Client: The target is a PBP domain-containing protein from Gammaproteobacteria.

Target sequence: MVGHADLPAEALAAHSARAIFAMRQRSWPDGQAARVFVLPDDHPVHVEFTKAVLGVFPHQLRLAWDRQIFSGSGQAPQRVNSESEMVERVASTPGAVGYATRGAINARVRIIPVE

Starting nanobody: QVQLVESGGGSVQAGGSLRLSCAASGRTSDIDYMAWFRQAPGKERENVAVIRWSDGIAYYAESVKGRFTISRDNAKNTVYLQMNSLKPEDTAVYYCAALSMRGPPSSPGGPVYYWGQGTQVTVSS

A model of the two together, with the target as the first chain:
């Protein structure tokens, strides 16, 4: 998991990461808005992240977003189309969180362990 | 960057039917959902139906389930709302909406709603 350089979190519990990516938790503990970035549902990095880190299938996460969108809350993650775009958007957006493989990560973002 | 053009509104007797259409143009490849909303005088805008663009999965407000059907034509970038068994309480301005989960490159980002101009539906008893 990767985050904006200004995020204070050193690590996250898996259930907290899941709540943030499902848009059930929309703020960090300090009150800053959480800005979630995702790759397309069928992207291999997305599939691996959702299964291995969040403990859900991609379609379960999509269903959670569908419910947010239909309820009229207007809350959905932002879609990026590549790992390089993911890293760039996370680096430039305060409160941002996303994911990428080690080969795509650079010094502009923080690695946030999920435990 | 997405423009929506609605058509098909009008007046009808209770029990009648209408079909609304909404054609999308512009950066339509970024659309993740299409939806219909409505707003009656003195009320807040409410979501009526949503369709997921990738596979056509649809969701409906409880007040319209079984009477309204949202559908799509991907080749024409058009969404439809078939409204059957219309009631006077369905009277409202109906708005087409498109949701993109991908913000424009030059903005702070975030999901973006695009709105049509609205079309009046009037159901008389």
């Amino acid at each position: 998991m990767v985050g904006h350089a200004d995020l204070p979190a050193e690590a996250l519990a898996a259930h907290s990461a899941r709540a943030i990516f499902a848009m059930r938790q929309r703020s960090w503990p300090d009150g800053q808005a959480a800005r979630v970035f995702v790759l397309p549902d069928d992207h291999p990095v997305h599939v691996e992240f959702t299964k291995a880190v969040l403990g859900v299938f991609p379609h379960q996460l999509r269903l959670a977003w569908d419910r947010q969108i239909f309820s009229g809350s207007g809350q959905a993650p932002q879609r990026v189309n590549s790992e390089s775009e993911m890293v760039e958007r996370v680096a430039s957006t305060p409160g941002a969180v996303g994911y990428a493989t080690r080969g795509a990560i650079n010094a502009r973002v923080r690695i946030i362990p999920v435990e | 960057q997405v423009q929506l053009v609605e058509s098909g509104g009008g007046s009808v007797q209770a029990g009648g039917s209408l079909r609304l259409s909404c054609a999308a143009s512009g950066r339509t490849s970024d659309i993740d959902y299409m939806a219909w909303f409505r707003q009656a005088p003195g009320k807040e805008r409410e979501n009526v139906a949503v369709i997921r663009w990738s596979d056509g999965i649809a969701y409906y407000a409880e007040s319209v389930k079984g009477r309204f059907t949202i559908s799509r034509d991907n080749a024409k970038n058009t969404v439809y709302l078939q409204m059957n068994s219309l009631k006077p309480e369905d009277t409202a301005v109906y708005y087409c909406a498109a949701l993109s989960m991908r913000g424009p490159p030059s903005s702070p980002g975030g999901p973006v709603y695009y709105w049509g101009q609205g079309t009046q539906v009037t159901v008389s008893s």

Consultant: Every structure and outcome here is a computed prediction, with nothing measured experimentally.

Client: Numbering each chain sequentially, what about leucine in place of the binder's Val50, glutamine in place of Arg52 and phenylalanine in place of Pro111?

Consultant: Val50 rests on the target's Phe70, Arg52 forms a salt bridge with Asp66, and Pro111 meets Ala76. The variant scores above the start and becomes the working design. Leu50 reaches both Ile69 and Phe70, Gln52 hydrogen-bonds to Asp66, and Phe111 stays against Ala76. Fuller hydrophobic contact may help, though no swap is isolated.

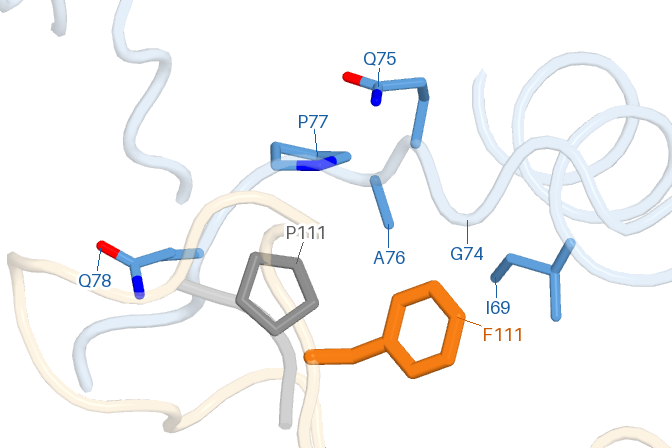
Phenylalanine in place of Pro111 near target Ala76, with the old side chain gray, the new one orange and target residues blue. These views use one predicted model apiece and draw its polar contacts as dashes; the description keeps to bonds found in a majority of the models.

Client: Methionine in place of Arg102, glycine in place of Ser106 and valine in place of Ser107?

Consultant: Arg102 hydrogen-bonds to the backbone of target Arg79 and pairs with Glu85; the serines make little or no contact. This scores below the working design. Met102 lies against Arg79 and Asn81 but cannot form the salt bridge, a plausible cost, and several of the loop's backbone hydrogen bonds disappear.

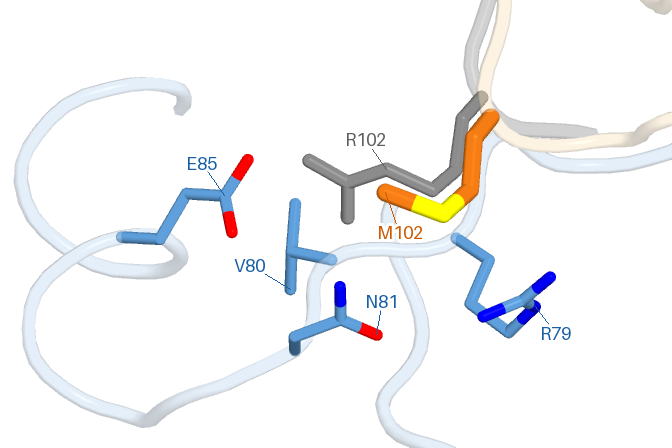
Methionine in place of Arg102, near target Arg79, Asn81 and Glu85.

Client: How about threonine in place of Ser29 and aspartate in place of Leu50?

Consultant: Ser29 grazes target Arg79, and Leu50 covers Ile69 and Phe70. The pair is predicted to destabilize the complex greatly, leaving no reliable pose. Burying a charge against those hydrophobic residues is probably costly.

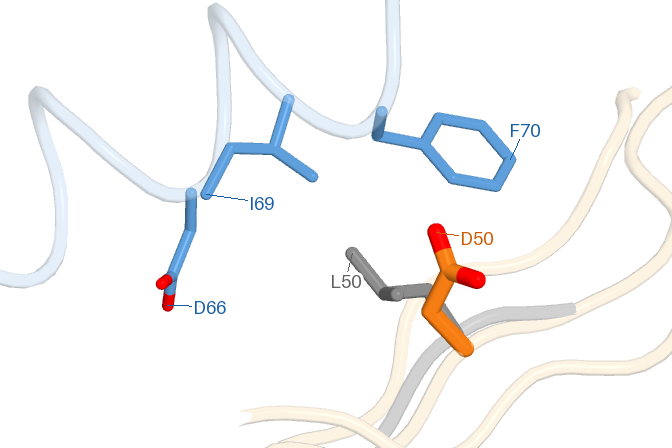
Aspartate in place of Leu50, overlaid on the earlier pose by target Ile69 and Phe70.

Client: Glutamate in place of Met101, tyrosine in place of Pro105 and glutamine in place of Ser107?

Consultant: Met101 nestles against target Trp65 and Pro77, Pro105 contacts Arg35 and Arg89, and Ser107 brushes Arg35. The variant scores far below the working design, and its placement is uncertain. I suspect the charged glutamate suits methionine's nonpolar surroundings poorly.

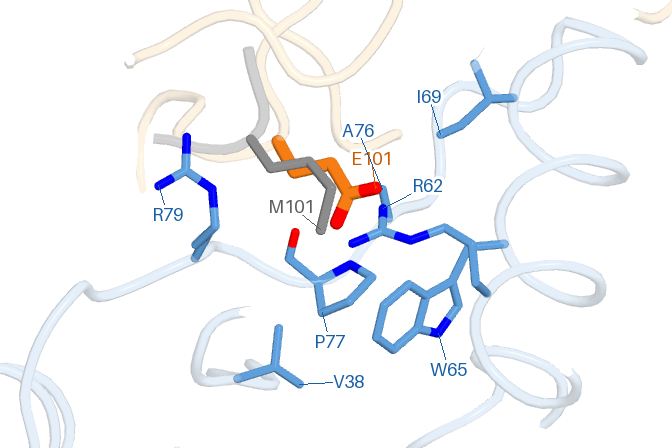
Glutamate in place of Met101, overlaid on the earlier pose by target Trp65 and Pro77.

Client: What happens with glutamate in place of both Tyr59 and Gly110?

Consultant: Tyr59 hydrogen-bonds to target Asp66 and leans on Phe70; Gly110 skims Ala76 through Gln78. Together they are predicted to destabilize the complex severely, with no dependable pose. Glu59 would remove the ring and could repel Asp66.

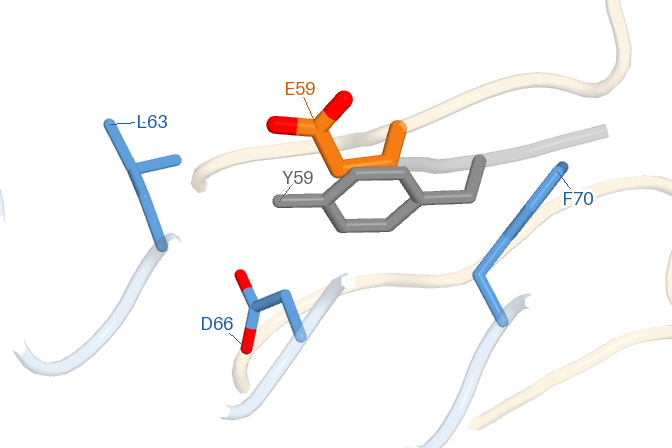
Glutamate in place of Tyr59, near target Leu63, Asp66 and Phe70.

Client: And asparagine in place of both Ser29 and Leu50?

Consultant: Ser29 only just reaches target Arg79, while Leu50 sits on Ile69 and Phe70. This scores far below the working design and finds no convincing pose. Even an uncharged polar group seems ill suited to that hydrophobic patch.

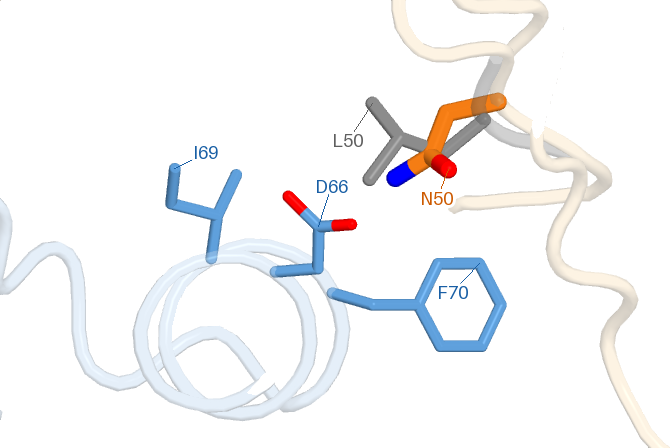
Asparagine in place of Leu50, overlaid on the earlier pose by target Ile69 and Phe70.

Client: Isoleucine in place of Leu50, with valine in place of both Gly109 and Gly110?

Consultant: Leu50 contacts target Ile69 and Phe70, Gly109 shares a backbone hydrogen bond with Ala76, and Gly110 lies alongside. The swaps are predicted to destabilize the complex heavily, and no trustworthy pose emerges. Branched valines may crowd this close approach or prevent a turn that glycine allows.

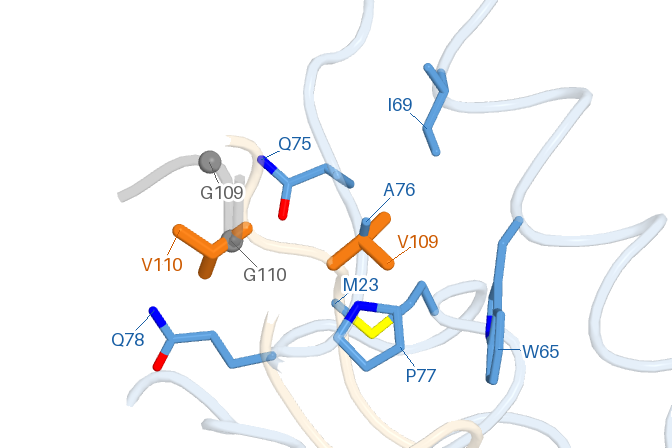
Valine in place of Gly109 and Gly110, overlaid on the earlier pose by target Ala76 through Gln78.

Client: Arginine in place of Gln52, glycine in place of Pro104 and tyrosine in place of Pro105?

Consultant: Gln52 hydrogen-bonds to target Asp66, and the proline backbones to Gln78 and Arg35, respectively. The variant scores about level with the working design, which stays. Arg52 regains its salt bridge to Asp66 while the loop loses hydrogen bonds. These effects may cancel, or each may matter little.

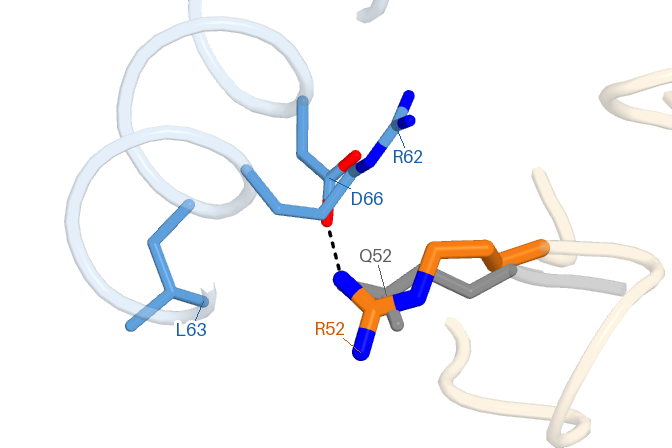
Arginine in place of Gln52, near target Arg62 and Asp66.

Client: What about asparagine in place of Asp30 and arginine in place of Leu99?

Consultant: The old residues lightly touch target Arg79 and Ile69, respectively. The result scores far below the working design, without a reliable pose. Such faint contacts explain little, though Arg99 might bring charge into a nonpolar spot.

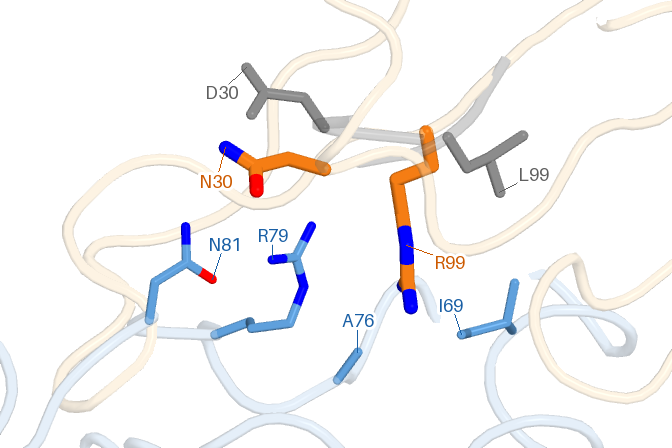
Arginine in place of Leu99 and asparagine in place of Asp30, overlaid on the earlier pose by target Ile69 and Arg79.

Client: Glycine in place of Asp30, lysine in place of Arg102 and serine in place of Pro105?

Consultant: Asp30 grazes target Arg79, Arg102 engages Arg79 and Glu85, and Pro105 meets Arg35 and Arg89. A large destabilization of the complex is predicted. All three replacements make only glancing contact. Lys102 keeps the charge yet loses the salt bridge, suggesting that arginine's reach and shape matter.

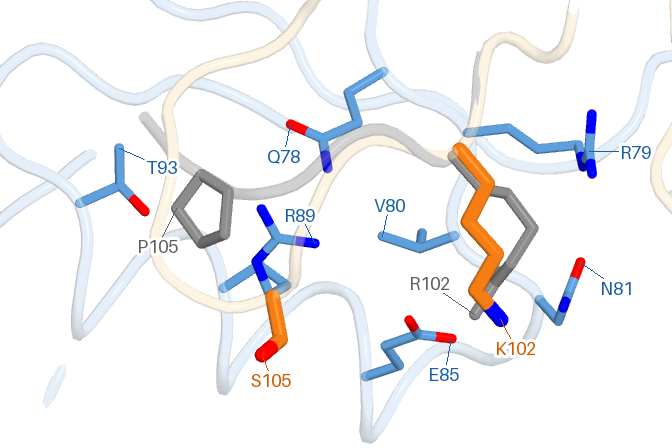
Lysine in place of Arg102 and serine in place of Pro105, near target Arg79, Glu85 and Arg89.

Client: Tyrosine in place of both Met101 and Gly109?

Consultant: Met101 lies against target Trp65 and Pro77, and Gly109 bonds to Ala76's backbone. This scores far below the working design. Tyr101 keeps a backbone bond to Arg79 but shifts to Ile69, Ala76 and Gln78; Tyr109 meets Gln75 and loses the Ala76 bond. The bulky rings probably displace the loop.

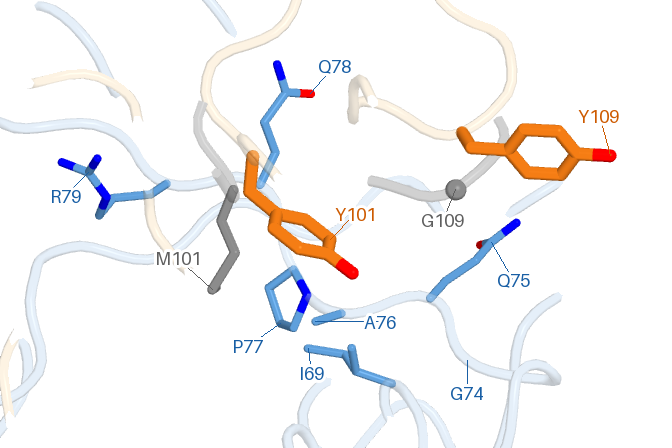
Tyrosine in place of Met101 and Gly109, near target Ile69, Gln75 and Ala76.

Client: Then phenylalanine in place of Tyr33 and proline in place of Gly110?

Consultant: Tyr33 hydrogen-bonds to target Arg62 and Asp66 and rests on Ile69; Gly110 brushes Ala76 through Gln78. The pair is predicted to destabilize the complex sharply, leaving the pose unresolved. Phenylalanine lacks the hydrogen-bonding hydroxyl and proline restricts the backbone, so either could be responsible.

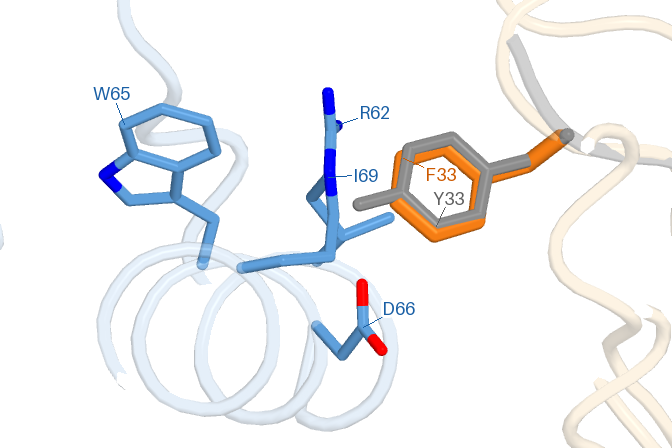
Phenylalanine in place of Tyr33, overlaid on the earlier pose by target Arg62 and Asp66.

Client: Arginine in place of Ser29 and threonine in place of Leu50?

Consultant: Ser29 borders target Arg79, and Leu50 spans Ile69 and Phe70. The variant scores far below the working design, with no credible pose. Threonine probably covers the hydrophobic patch poorly, although each polar swap at 50 so far comes with a change at 29.

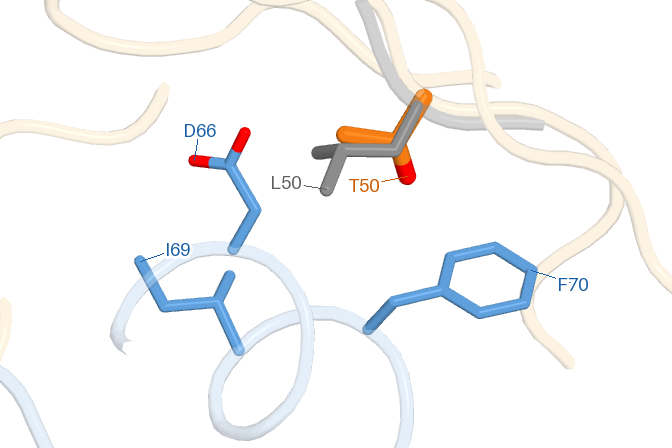
Threonine in place of Leu50, overlaid on the earlier pose by target Ile69 and Phe70.

Client: How do glycine in place of Asp32 and histidine in place of Arg102 fare?

Consultant: Asp32 forms a salt bridge with target Arg79, and Arg102 with Glu85. The swaps are predicted to destabilize the complex greatly, and the binder's position is uncertain. Both charge pairs are probably lost, since histidine is shorter and mostly neutral.

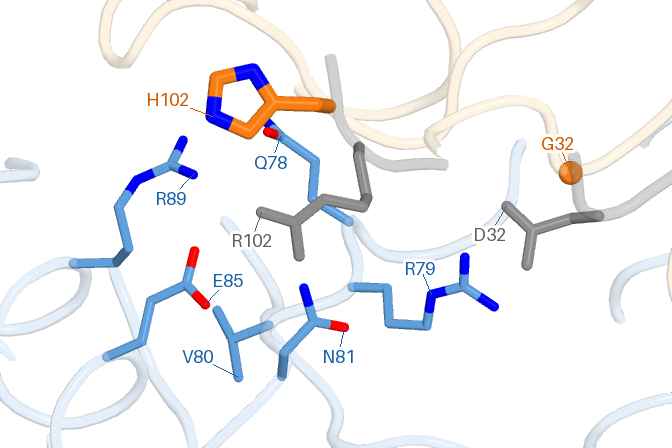
Histidine in place of Arg102 and glycine in place of Asp32, near target Arg79 and Glu85.

Client: Lysine in place of Pro108 and glycine in place of Phe111?

Consultant: Pro108 skims target Gln75, and Phe111 rests on Ala76. This is predicted to stabilize the complex and becomes the working design. Neither new residue makes much contact, but the binder's Tyr59 gains Leu63, and Met101 trades Trp65 and Pro77 for Ala76. The loop may settle more freely, though the contacts give no clear explanation.

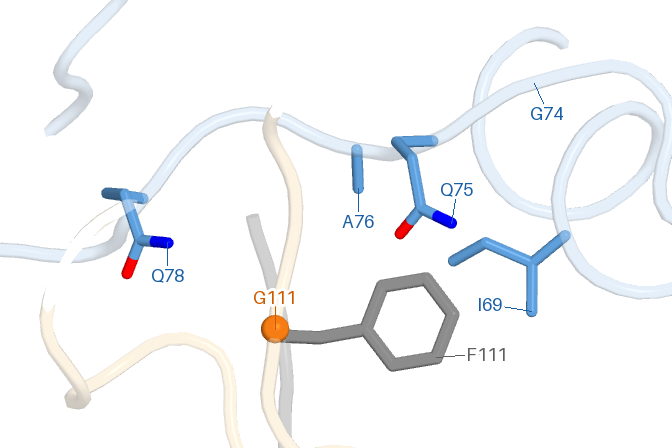
Glycine in place of Phe111, near target Gln75, Ala76 and Gln78.

Client: Tryptophan in place of Arg102 and threonine in place of Gly111?

Consultant: Arg102 engages target Arg79 and Glu85, while Gly111 grazes Gln75 and Gln78. The variant scores below the new working design. Trp102 lies against Arg79 and hydrogen-bonds to Glu85, perhaps an incomplete substitute for the salt bridge. The binder's Leu99 also loses Ile69.

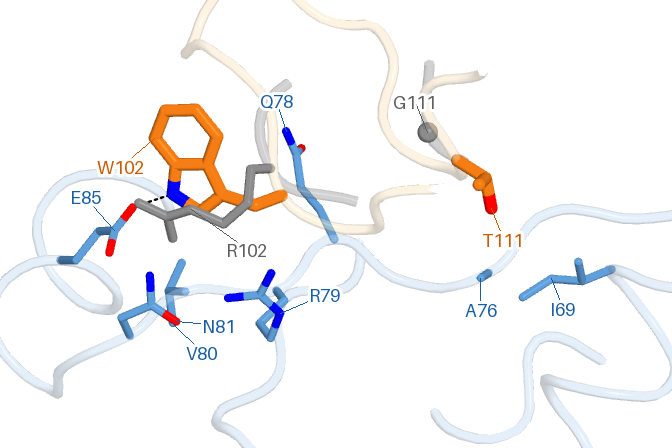
Tryptophan in place of Arg102 and threonine in place of Gly111, near target Ala76, Arg79 and Glu85.

Client: What of glutamine in place of Tyr33 and lysine in place of Tyr59?

Consultant: Both tyrosines hydrogen-bond to target Asp66, with their rings against Ile69 and Phe70, respectively. This scores far below the working design and yields no dependable pose. Flexible polar side chains probably cannot reproduce that combination of packing and hydrogen bonding.

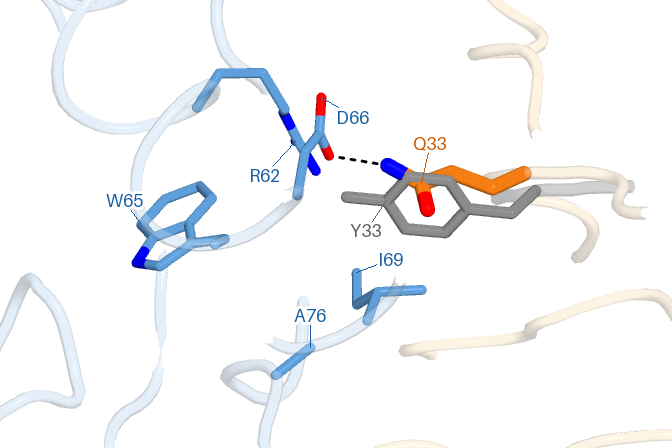
Glutamine in place of Tyr33, near target Arg62, Asp66 and Ile69.

Client: Isoleucine in place of Leu50 and arginine in place of Tyr59?

Consultant: Leu50 covers target Ile69 and Phe70; Tyr59 contacts Leu63, Asp66 and Phe70. The pair is predicted to destabilize the complex substantially. Ile50 reaches only Phe70, Arg59 loses Leu63, and neither Arg59 nor the binder's Gln52 hydrogen-bonds to Asp66. Shape appears to matter here beyond hydrophobicity or opposite charge.

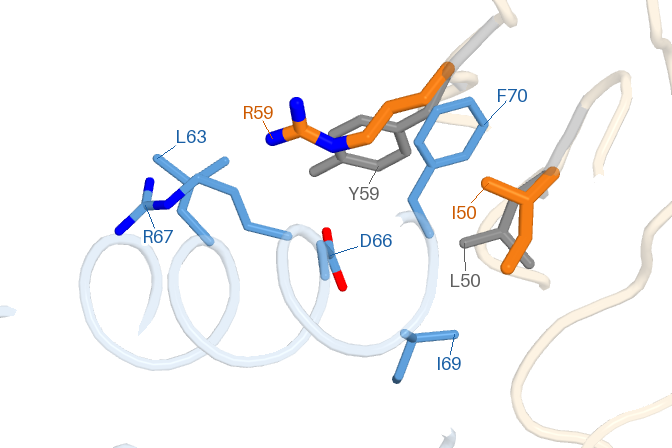
Arginine in place of Tyr59 and isoleucine in place of Leu50, near target Asp66, Ile69 and Phe70.

Client: Serine in place of both Asp32 and Gly110, with phenylalanine in place of Leu99?

Consultant: Asp32 pairs with target Arg79, Gly110's backbone bonds to Gln78, and Leu99 meets Ile69. The variant scores far below the working design, with no reliable pose. The missing charge pair or crowding could explain it.

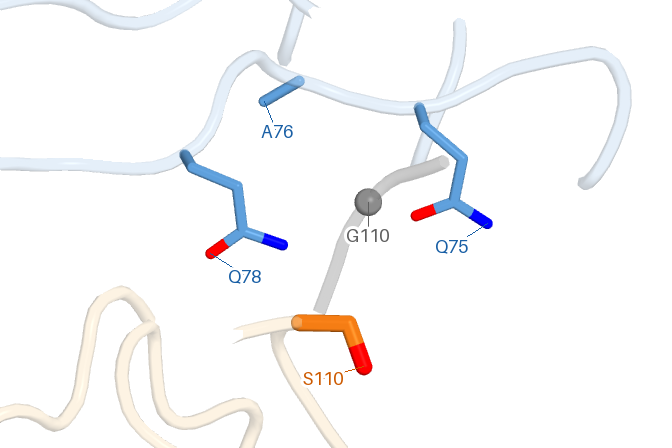
Serine in place of Gly110, overlaid on the earlier pose by target Ala76 and Gln78.

Client: Which design comes out best, and what does this target want?

Consultant: The working design with Leu50, Gln52, Lys108 and Gly111, which scores above the start and has a confidently predicted interface: QVQLVESGGGSVQAGGSLRLSCAASGRTSDIDYMAWFRQAPGKERENVALIQWSDGIAYYAESVKGRFTISRDNAKNTVYLQMNSLKPEDTAVYYCAALSMRGPPSSKGGGVYYWGQGTQVTVSS

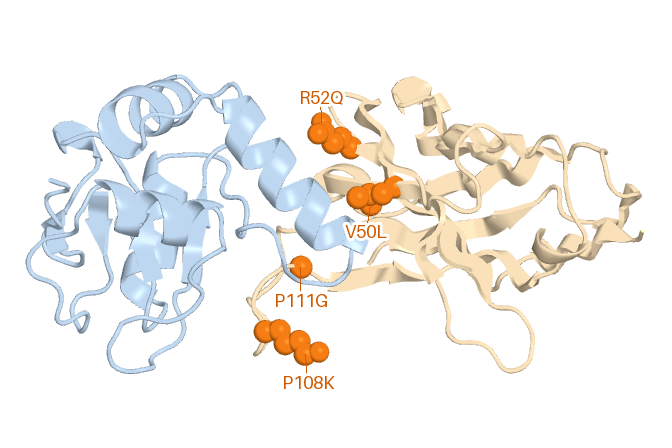
The final complex, with the target pale blue, the binder pale orange and side chains that differ from the start as orange spheres.

Consultant: Along the target's helix, the predictions favor hydrophobic cover for Ile69 and Phe70, supplied by the binder's Leu50 and Leu99. They also favor hydrogen-bond donors around target Asp66: Tyr33 and Tyr59, whose rings add packing, and glutamine or arginine at 52.

At the target's Ala76 to Arg79 loop, they favor backbone hydrogen bonds from the binder's CDR3, with a flexible, nonpolar Met101 and glycines at 109 and 110. The binder's Asp32 and Arg102 supply opposite charges for target Arg79 and Glu85.

The predictions argue against polar residues at 50, charge at 99 or 101, added bulk at 109 or 110, and replacing either tyrosine or Arg102. Since every variant combines swaps, each single-position preference remains an inference.